# Reshaping a nanobody against a MoaD/ThiS family protein

A tryptophan, carried on a short helix, was the landmark of this binding site. Its broad ring offered a surface for nonpolar side chains, and its ring NH could donate a hydrogen bond. It belonged to the target, a MoaD/ThiS family protein from a Chloroflexota bacterium, and the binder was a nanobody. All structures and binding outcomes described here were computed, not measured.

Target sequence: MQLYLGGHLNWYEPCKRGWITVPLAETTPLAAVLARLGVPASEVAIVTINRRVVALQDARVSDGDTVELYPPIGGG

Starting nanobody: QVQLQESGGGTVQPGGSLKLSCSAAPEFLRSMDDVGWFRQAPGQEREFVAGINLSSGYTYYADSVKGRFTISRDNAMNAVYLQMNSVKAEDTAVYYCAALKEYYDDDYPSNENYWGQGTQVTVSS

Predicted complex (target, then binder):
């Protein structure tokens, strides 16, 4: 899958790039992918899979998906 | 070109405290989304330490430093600080300031990271 680590989320990933490629052998819970990457799930506020917003707890991802993650950025 | 300048590094005893500063021109910081600190020990990858979102003031930390380190900024937006308390030998590293700018173009987001030159922190008894 193609994964965008929005805002400071890319700072947790070793390459420190916004867009990364994450190979998946099978449909996988997004939370498991985040754990492998070292991205704290508690800092992910918005998840999109193929431009559709989903709840992180319900998010399952496959090879070929385009996924975007955004942190809880707001007024205070 | 160096747009971020770290200072305040030095030697500190275990359990001690040290404050790092990251300075930049105000117009540079006003254009950034986040500023933060990374560190690199010899032979290791550069790792995240702490960050702050400049618009909201939201702060966030690596687990290894939570409760010991505090990131803050000055009111003039000229500097960001890392207060290091209860330091341990494993905190010994070169500390780098980083800044993040996000771009939202038509189809795809992108970002840029900017890095300072680093300041050495040594924790020794």
């Amino acid at each position: 899958m193609q994964l965008y680590l929005g805002g400071h989320l890319n700072w947790y990933e070793p390459c420190k790039r916004g867009w990364i490629t994450v190979p998946l052998a099978e449909t996988t819970p997004l939370a498991a992918v985040l754990a492998r990457l070292g991205v704290p799930a508690s800092e992910v506020a918005i998840v999109t899979i193929n431009r559709r917003v989903v709840a992180l707890q319900d998010a399952r991802v496959s090879d070929g998906d385009t996924v975007e993650l955004y942190p809880p950025i707001g007024g205070g | 070109q160096v747009q971020l300048q770290e200072s305040g590094g030095g030697t500190v005893q275990p359990g001690g405290s040290l404050k790092l500063s990251c300075s930049a021109a105000p117009e540079f910081l006003r254009s950034m989304d986040d500023v933060g600190w990374f560190r690199q020990a010899p032979g290791q990858e550069r790792e995240f330490v702490a960050g702050i979102n400049l618009s909201s003031g939201y702060t966030y930390y690596a687990d290894s430093v939570k409760g010991r380190f505090t990131i803050s900024r000055d009111n003039a937006m000229n500097a960001v600080y890392l207060q290091m308390n209860s330091v341990k030998a494993e905190d010994t590293a070169v500390y780098y300031c980083a800044a993040l700018k996000e771009y939202y173009d038509d189809d795809y987001p992108s970002n840029e990271n900017y890095w300072g030159q680093g300041t050495q922190v040594t924790v020794s008894s």

Numbering runs sequentially along each chain, without an antibody scheme. The tryptophan, target W11, was initially surrounded by binder D34, F38, F48, Y60, L100 and N113, while the binder's CDR3 loop also reached target strand residues Y4 and W19. Each mutant carried changes to the nanobody and was compared with the incumbent, the best design up to that point.

## 1. N53D+S56D+L100K+P109H

In CDR2, N53 and S56 had no lasting contacts. In CDR3, L100 lay against target G7, H8 and W11, and P109 against target Y4 and W19. The mutant was predicted to weaken binding and had no reliable pose. Placing a charged lysine in leucine's largely nonpolar niche may have been costly, but no change was isolated.

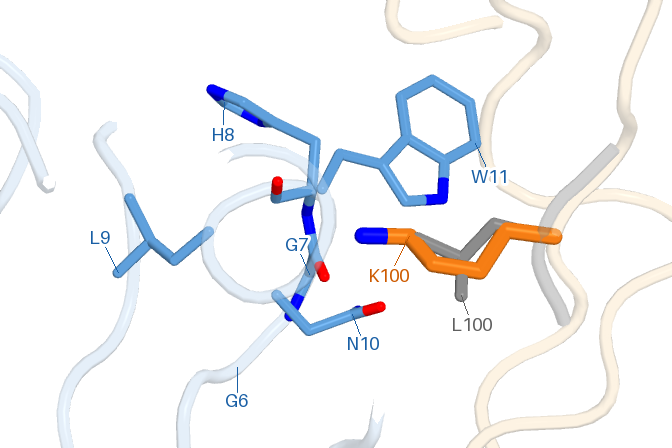
L100K beside target G7, H8 and W11, with the old side chain gray, the new one orange and the target's residues blue. These views use one predicted model apiece and draw its polar contacts as dashes; the discussion ignores those that don't recur across predictions.

## 2. N53Q+E102A+S110G+N113I

Apart from N53, these residues all made hydrogen bonds from CDR3: E102 to target Y4 and the G7 backbone, S110 through its backbone to Y4, and N113 to target N10, W11 and the K16 backbone. Predicted binding weakened sharply, and the complex could not be modelled with confidence. Alanine and isoleucine lack hydrogen-bonding side chains, which possibly contributed.

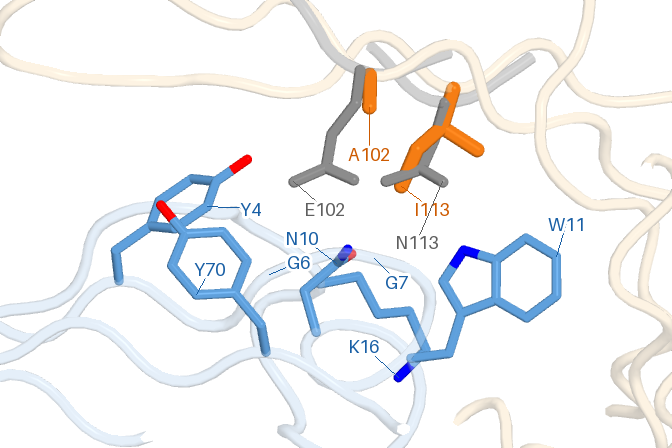
N113I and E102A near target Y4, G7, N10, W11 and K16.

## 3. S56N

S56 sat in CDR2 without a regular partner. Asparagine left predicted binding essentially unchanged. It only grazed target I73, probably too lightly to matter, and the starting design remained the incumbent.

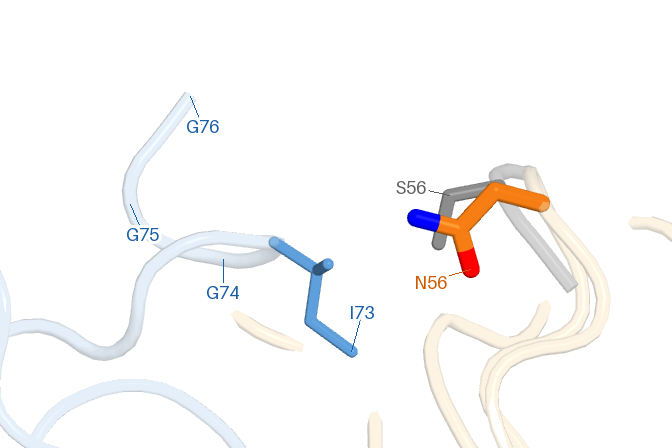
S56N near target I73 through G76.

## 4. Y58F

Y58, also in CDR2, brushed target E43. Removing its hydroxyl made little difference to predicted binding, and the change was not kept. F58 found no consistent contact, suggesting that the hydroxyl had contributed little.

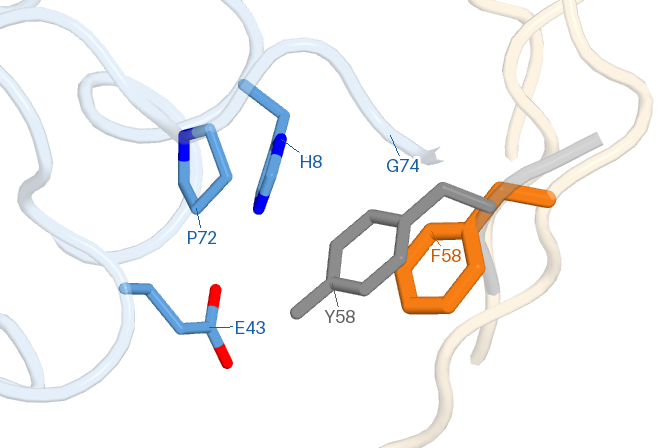
Y58F with target H8, E43, P72 and G74.

## 5. N53M+S56H+A99K+S110V

N53 and S56 were free of stable contacts, A99 in CDR3 just reached target W11, and the S110 backbone bonded to target Y4. This combination was predicted to weaken binding greatly. No dependable pose emerged, so the contacts offered no explanation, though a long, charged lysine might have fitted poorly where alanine had been.

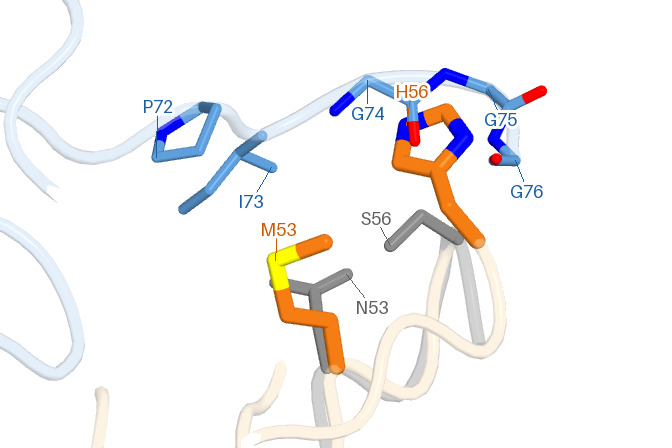
S56H and N53M beside target P72 through G76.

## 6. N113T

The amide-bearing N113 hydrogen-bonded to target N10, W11 and the K16 backbone. Threonine was predicted to strengthen binding, and this mutant became the incumbent.

T113 kept a hydrogen bond to target W11 and also rested against it, plausibly because threonine pairs a hydroxyl with a methyl group. Binder A98 joined the contacts with W11, and binder N111 engaged target Y4. Meanwhile, framework residues F38, R46 and W115 let go of target K16, so those contacts appeared dispensable.

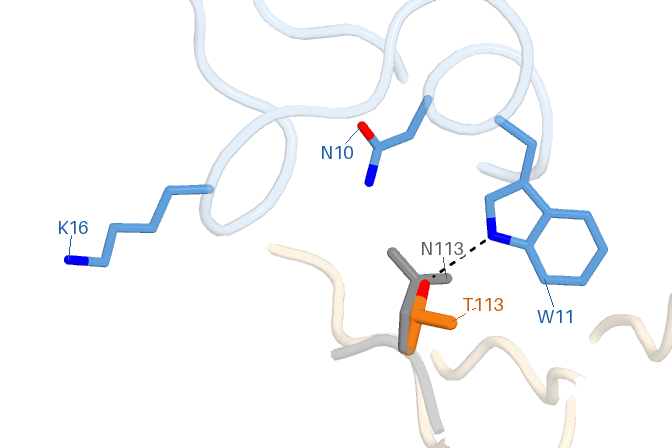
N113T with target N10, W11 and K16.

## 7. G51Y+Y58F+Y108V+S110D

In CDR2, G51 skimmed target W11, and Y58 skimmed target H8 and E43. In CDR3, Y108 leaned on target W19, and the S110 backbone bonded to target Y4. Together the changes weakened predicted binding.

Y51 met target H8 and bonded to the P72 backbone, while F58 lay along target P72, I73 and G74. V108 and D110 preserved the old contacts, but binder E102 lost touch with target G6. The bulky new tyrosine may have shifted the fit; the contacts did not clearly explain the decline.

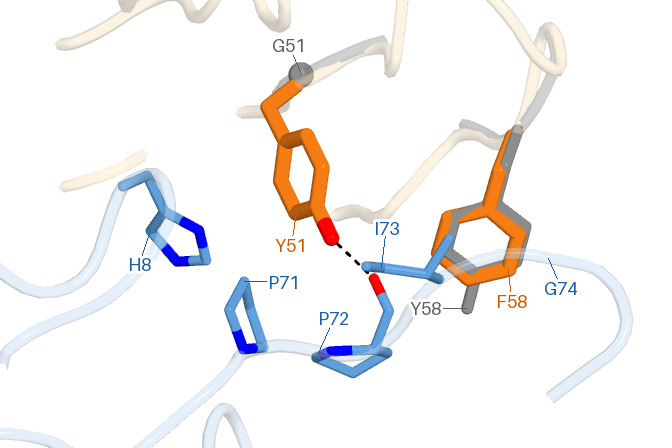
Y58F and G51Y near target H8 and P71 through G74.

## 8. E102S

E102 lay against target G6 and hydrogen-bonded to target Y4 and the G7 backbone. Shortening it to serine was predicted to weaken binding. S102 merely brushed G7. Binder D107 also lost its bond to target R51, and binder N111 its bond to the target G18 backbone. In this setting, glutamate's reach seemed to help steady CDR3.

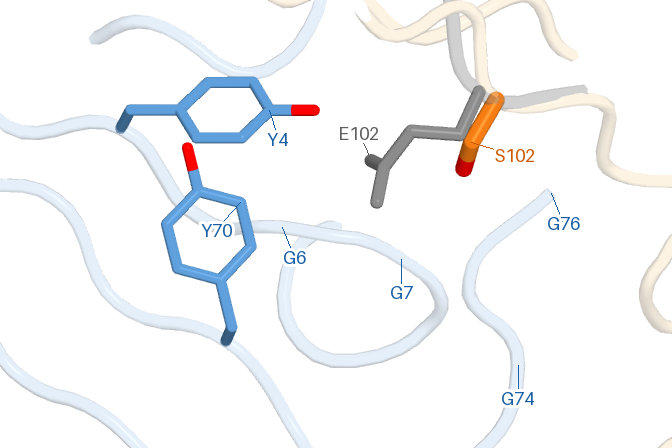
E102S near target Y4, G6, G7 and Y70.

## 9. Y60N+E102Q+N111S+T113V

Y60 in CDR2 covered target H8 and W11, E102 bonded to target Y4 and G7, and T113 bonded to W11. N111 made a web of hydrogen bonds to target Y4 and N10 and the backbones of L5, R17 and G18. A large weakening of binding was predicted, with no credible pose. Losing an aromatic ring, threonine's hydroxyl and asparagine's amide together probably disturbed several parts of the interface.

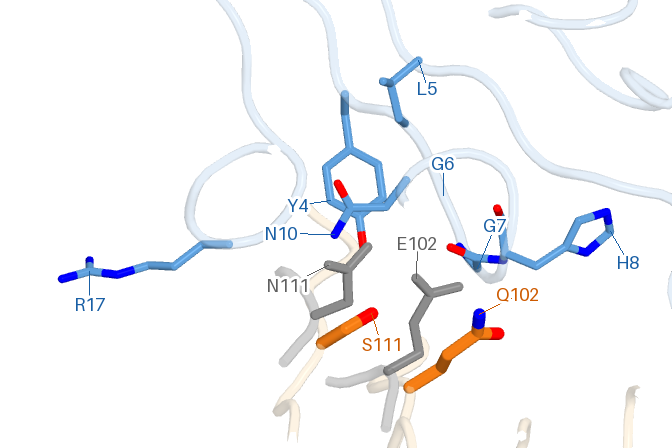
N111S and E102Q among target Y4, L5, G7, N10 and R17.

## 10. G51A+E102D+Y108L+N111S

G51 was at the edge of target W11, and Y108 touched target W19. E102 and N111 both bonded to target Y4 and nearby backbone. The prediction was for weaker binding.

A51 made fuller contact with W11, L108 still met W19, and D102 retained its bonds to target Y4 and G7. S111, however, only grazed its neighbours. Its lost hydrogen bonds were the likeliest cause, though the mutant did not isolate them.

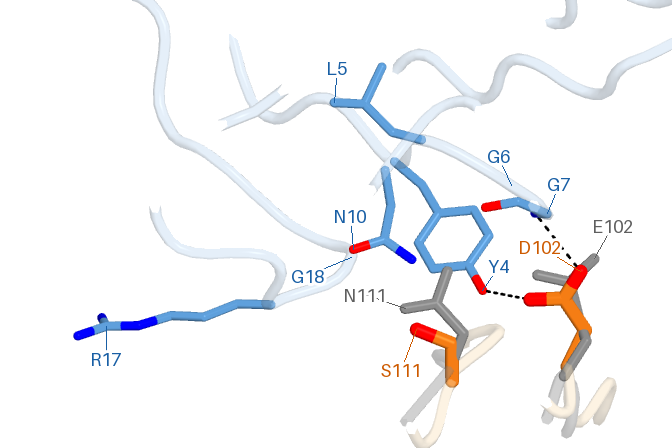
N111S and E102D with target Y4, G7, N10, R17 and G18.

## 11. N53D+L100K+P109Y+S110G

N53 had no firm partner, L100 touched target G7 and W11, P109 nestled against target Y4, W19 and E68, and the S110 backbone bonded to Y4. Binding was predicted to weaken substantially, and the pose was uncertain. Lysine beside W11 was again a suspect, as was the extra flexibility of exchanging proline and introducing glycine next door.

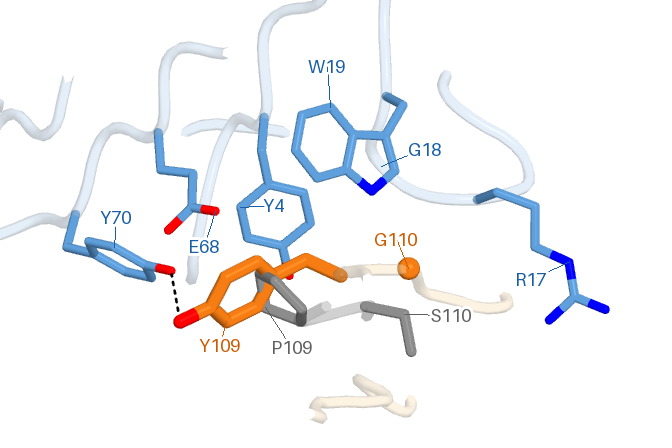
P109Y and S110G near target Y4, W19, E68 and Y70.

## 12. S56D+L100R+Y103S+P109H

In this incumbent, S56 touched target G74, while Y103 in CDR3 had no persistent contact. L100 met target G7 and W11, and P109 met target Y4, W19 and E68. These changes greatly weakened predicted binding.

The new contacts looked reasonable: R100 lay against target G7, H8 and W11, and H109 gained a hydrogen bond to E68. Yet binder N111 lost bonds to target Y4 and R17, and binder D107 lost its bond to target R51. Accommodating the new side chains may have distorted CDR3.

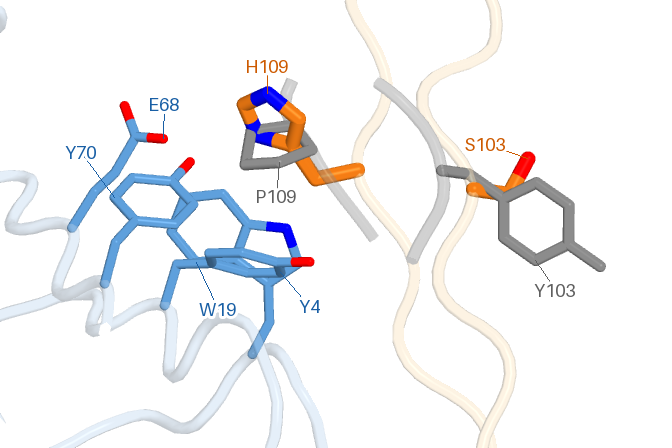
P109H and Y103S with target Y4, W19, E68 and Y70.

## 13. S56D

Here the serine beside target G74 was changed alone. Predicted binding stayed about level, and the incumbent stood. D56 kept the same contact, so this peripheral position seemed to tolerate a negative charge. The previous mutant's decline therefore probably involved its other changes.

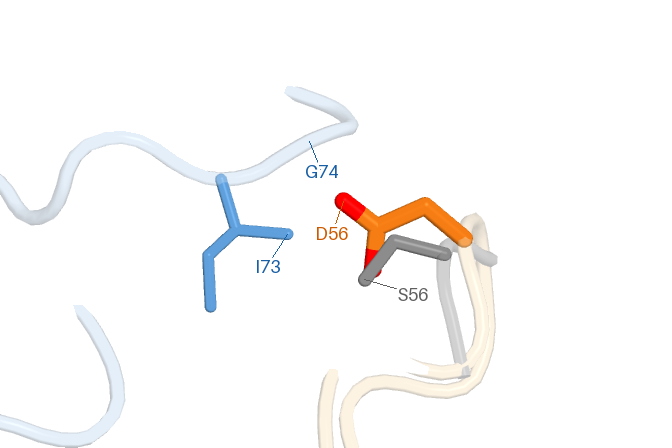
S56D beside target I73 and G74.

## 14. D34N+Y60L+L100Y+T113I

All of these residues, including D34 in CDR1, touched target W11, and T113 also hydrogen-bonded to it. The mutant was predicted to bind far more weakly and yielded no trustworthy pose. Reshaping so much of the tryptophan's surroundings probably spoiled the fit, and isoleucine could not replace threonine's hydrogen bond.

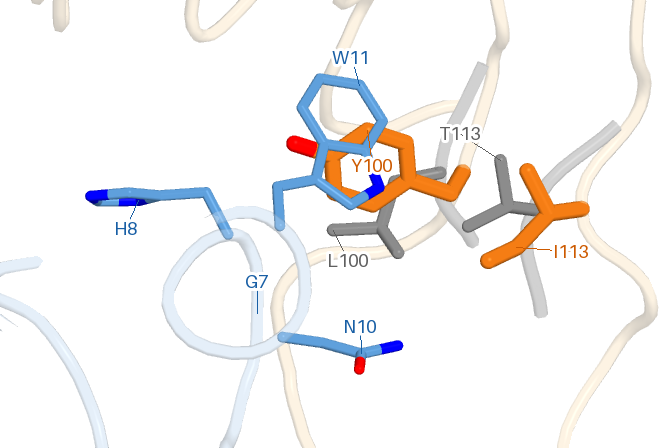
L100Y and T113I around target G7, H8, N10 and W11.

## 15. Y58F+Y60F+E102S+P109F

Y58 lightly touched target H8 and E43, and Y60 lay on target H8 and W11. E102 bonded to target Y4 and G7, while P109 sat against target Y4, W19 and E68. The set was predicted to strengthen binding, and all its changes passed into the new incumbent.

F58 settled against H8 and E43, and F60 extended its contacts to target Y12. F109 lay against target Y4 and Y70 while keeping the backbone bond to W19. S102 made only glancing contacts, and the backbone bond from binder S110 to Y4 disappeared. Earlier, Y58F alone had been neutral and E102S alone unfavorable. Better aromatic packing at 60 or 109 may thus have outweighed the lost bonds, though neither change was tested separately.

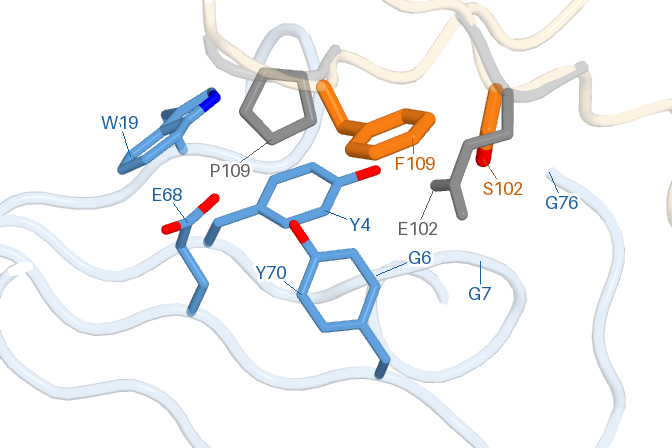
P109F and E102S near target Y4, G7, W19 and Y70.

## 16. N111S

N111 hydrogen-bonded to target Y4, N10 and the L5 backbone, and paired backbone to backbone with target R17. Serine alone was predicted to weaken binding severely, leaving no convincing pose. It presumably lacked the reach and the combined donor and acceptor groups of the amide. This supported the suspicion raised by mutants 9 and 10, which shared the change.

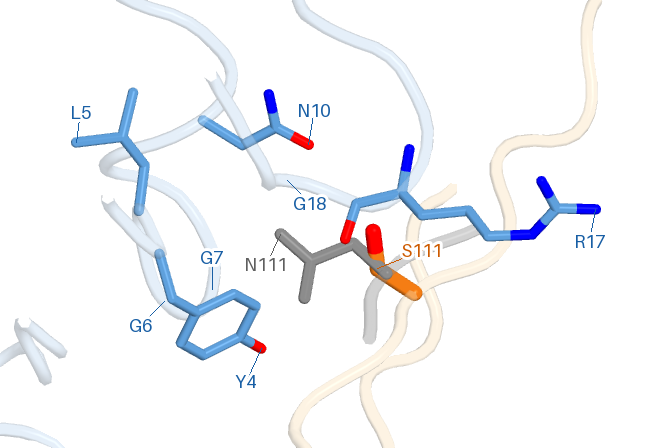
N111S among target Y4, L5, N10, R17 and G18.

## 17. N53T+A99W+S102P+S110Y

N53 had no settled contact, and the others had only faint ones: A99 with target W11, S102 with target Y4 and G7, and S110 with target Y4, R17 and W19. Predicted binding fell steeply, and the binder could not be placed reliably. Large rings and a rigid proline may have disrupted the shape of CDR3, even at positions that contributed little contact.

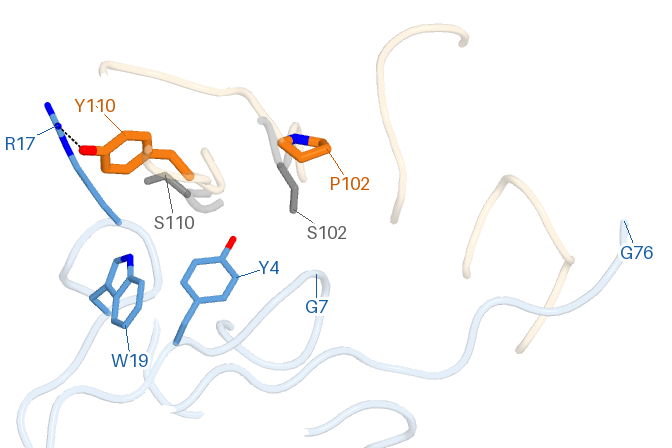
S110Y and S102P near target Y4, G7, R17 and W19.

## 18. D33Q

D33, in CDR1, made no sustained contact with the target. Glutamine was predicted to strengthen binding, and the change was kept. Q33 only just reached target G7, too little to explain the gain. Removing a negative charge near the interface might have helped.

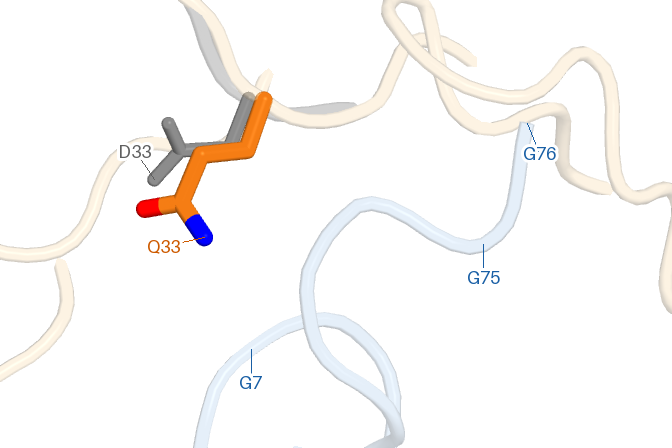
D33Q near target G7, G75 and G76.

## The resulting design

Mutant 18 was the best overall, carrying D33Q+Y58F+Y60F+E102S+P109F+N113T. It had a confidently modelled interface and was predicted to bind much more strongly than the starting nanobody.

Final nanobody: QVQLQESGGGTVQPGGSLKLSCSAAPEFLRSMQDVGWFRQAPGQEREFVAGINLSSGFTFYADSVKGRFTISRDNAMNAVYLQMNSVKAEDTAVYYCAALKSYYDDDYFSNETYWGQGTQVTVSS

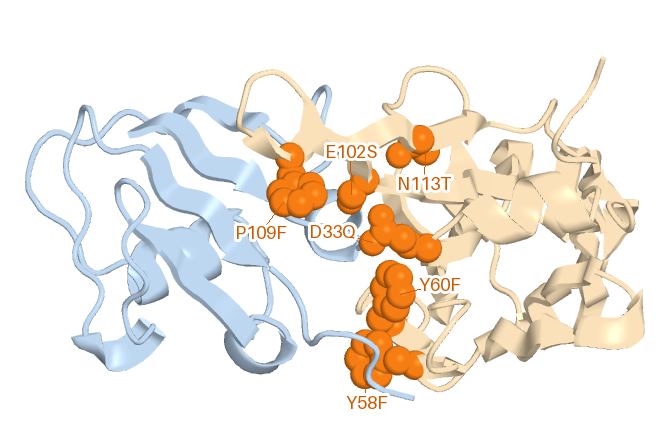
The whole final complex, with the target pale blue, the binder pale orange and the side chains that differ from the start as orange spheres.

## What this target wants from a binder

The predictions favored a largely nonpolar cradle for target W11, formed by binder F38, F48, F60, A98 and L100 with D34 alongside. Threonine at 113 suited this cradle, apparently by supplying both packing and a hydrogen bond. Asparagine at 111 was the clearest requirement, linking target Y4, L5, N10 and R17.

Aromatic side chains completed the favored interface: binder F58 and F60 by target H8, Y108 against target W19, R51 and E68, and F109 against target Y4 and Y70. The phenylalanines at 58, 60 and 109 were supported only as a group. Binder 107 and 109 also supplied backbone bonds to target R51 and W19. Glutamine was preferred to aspartate at 33, and position 56 tolerated small polar replacements.

The predictions argued against serine at 111, and against serine at 102 without accompanying changes. Lysine, arginine or tyrosine at 100, bulk at 99, and valine or isoleucine at 113 also warranted caution, although each appeared only in combinations predicted to weaken binding and none could be blamed alone.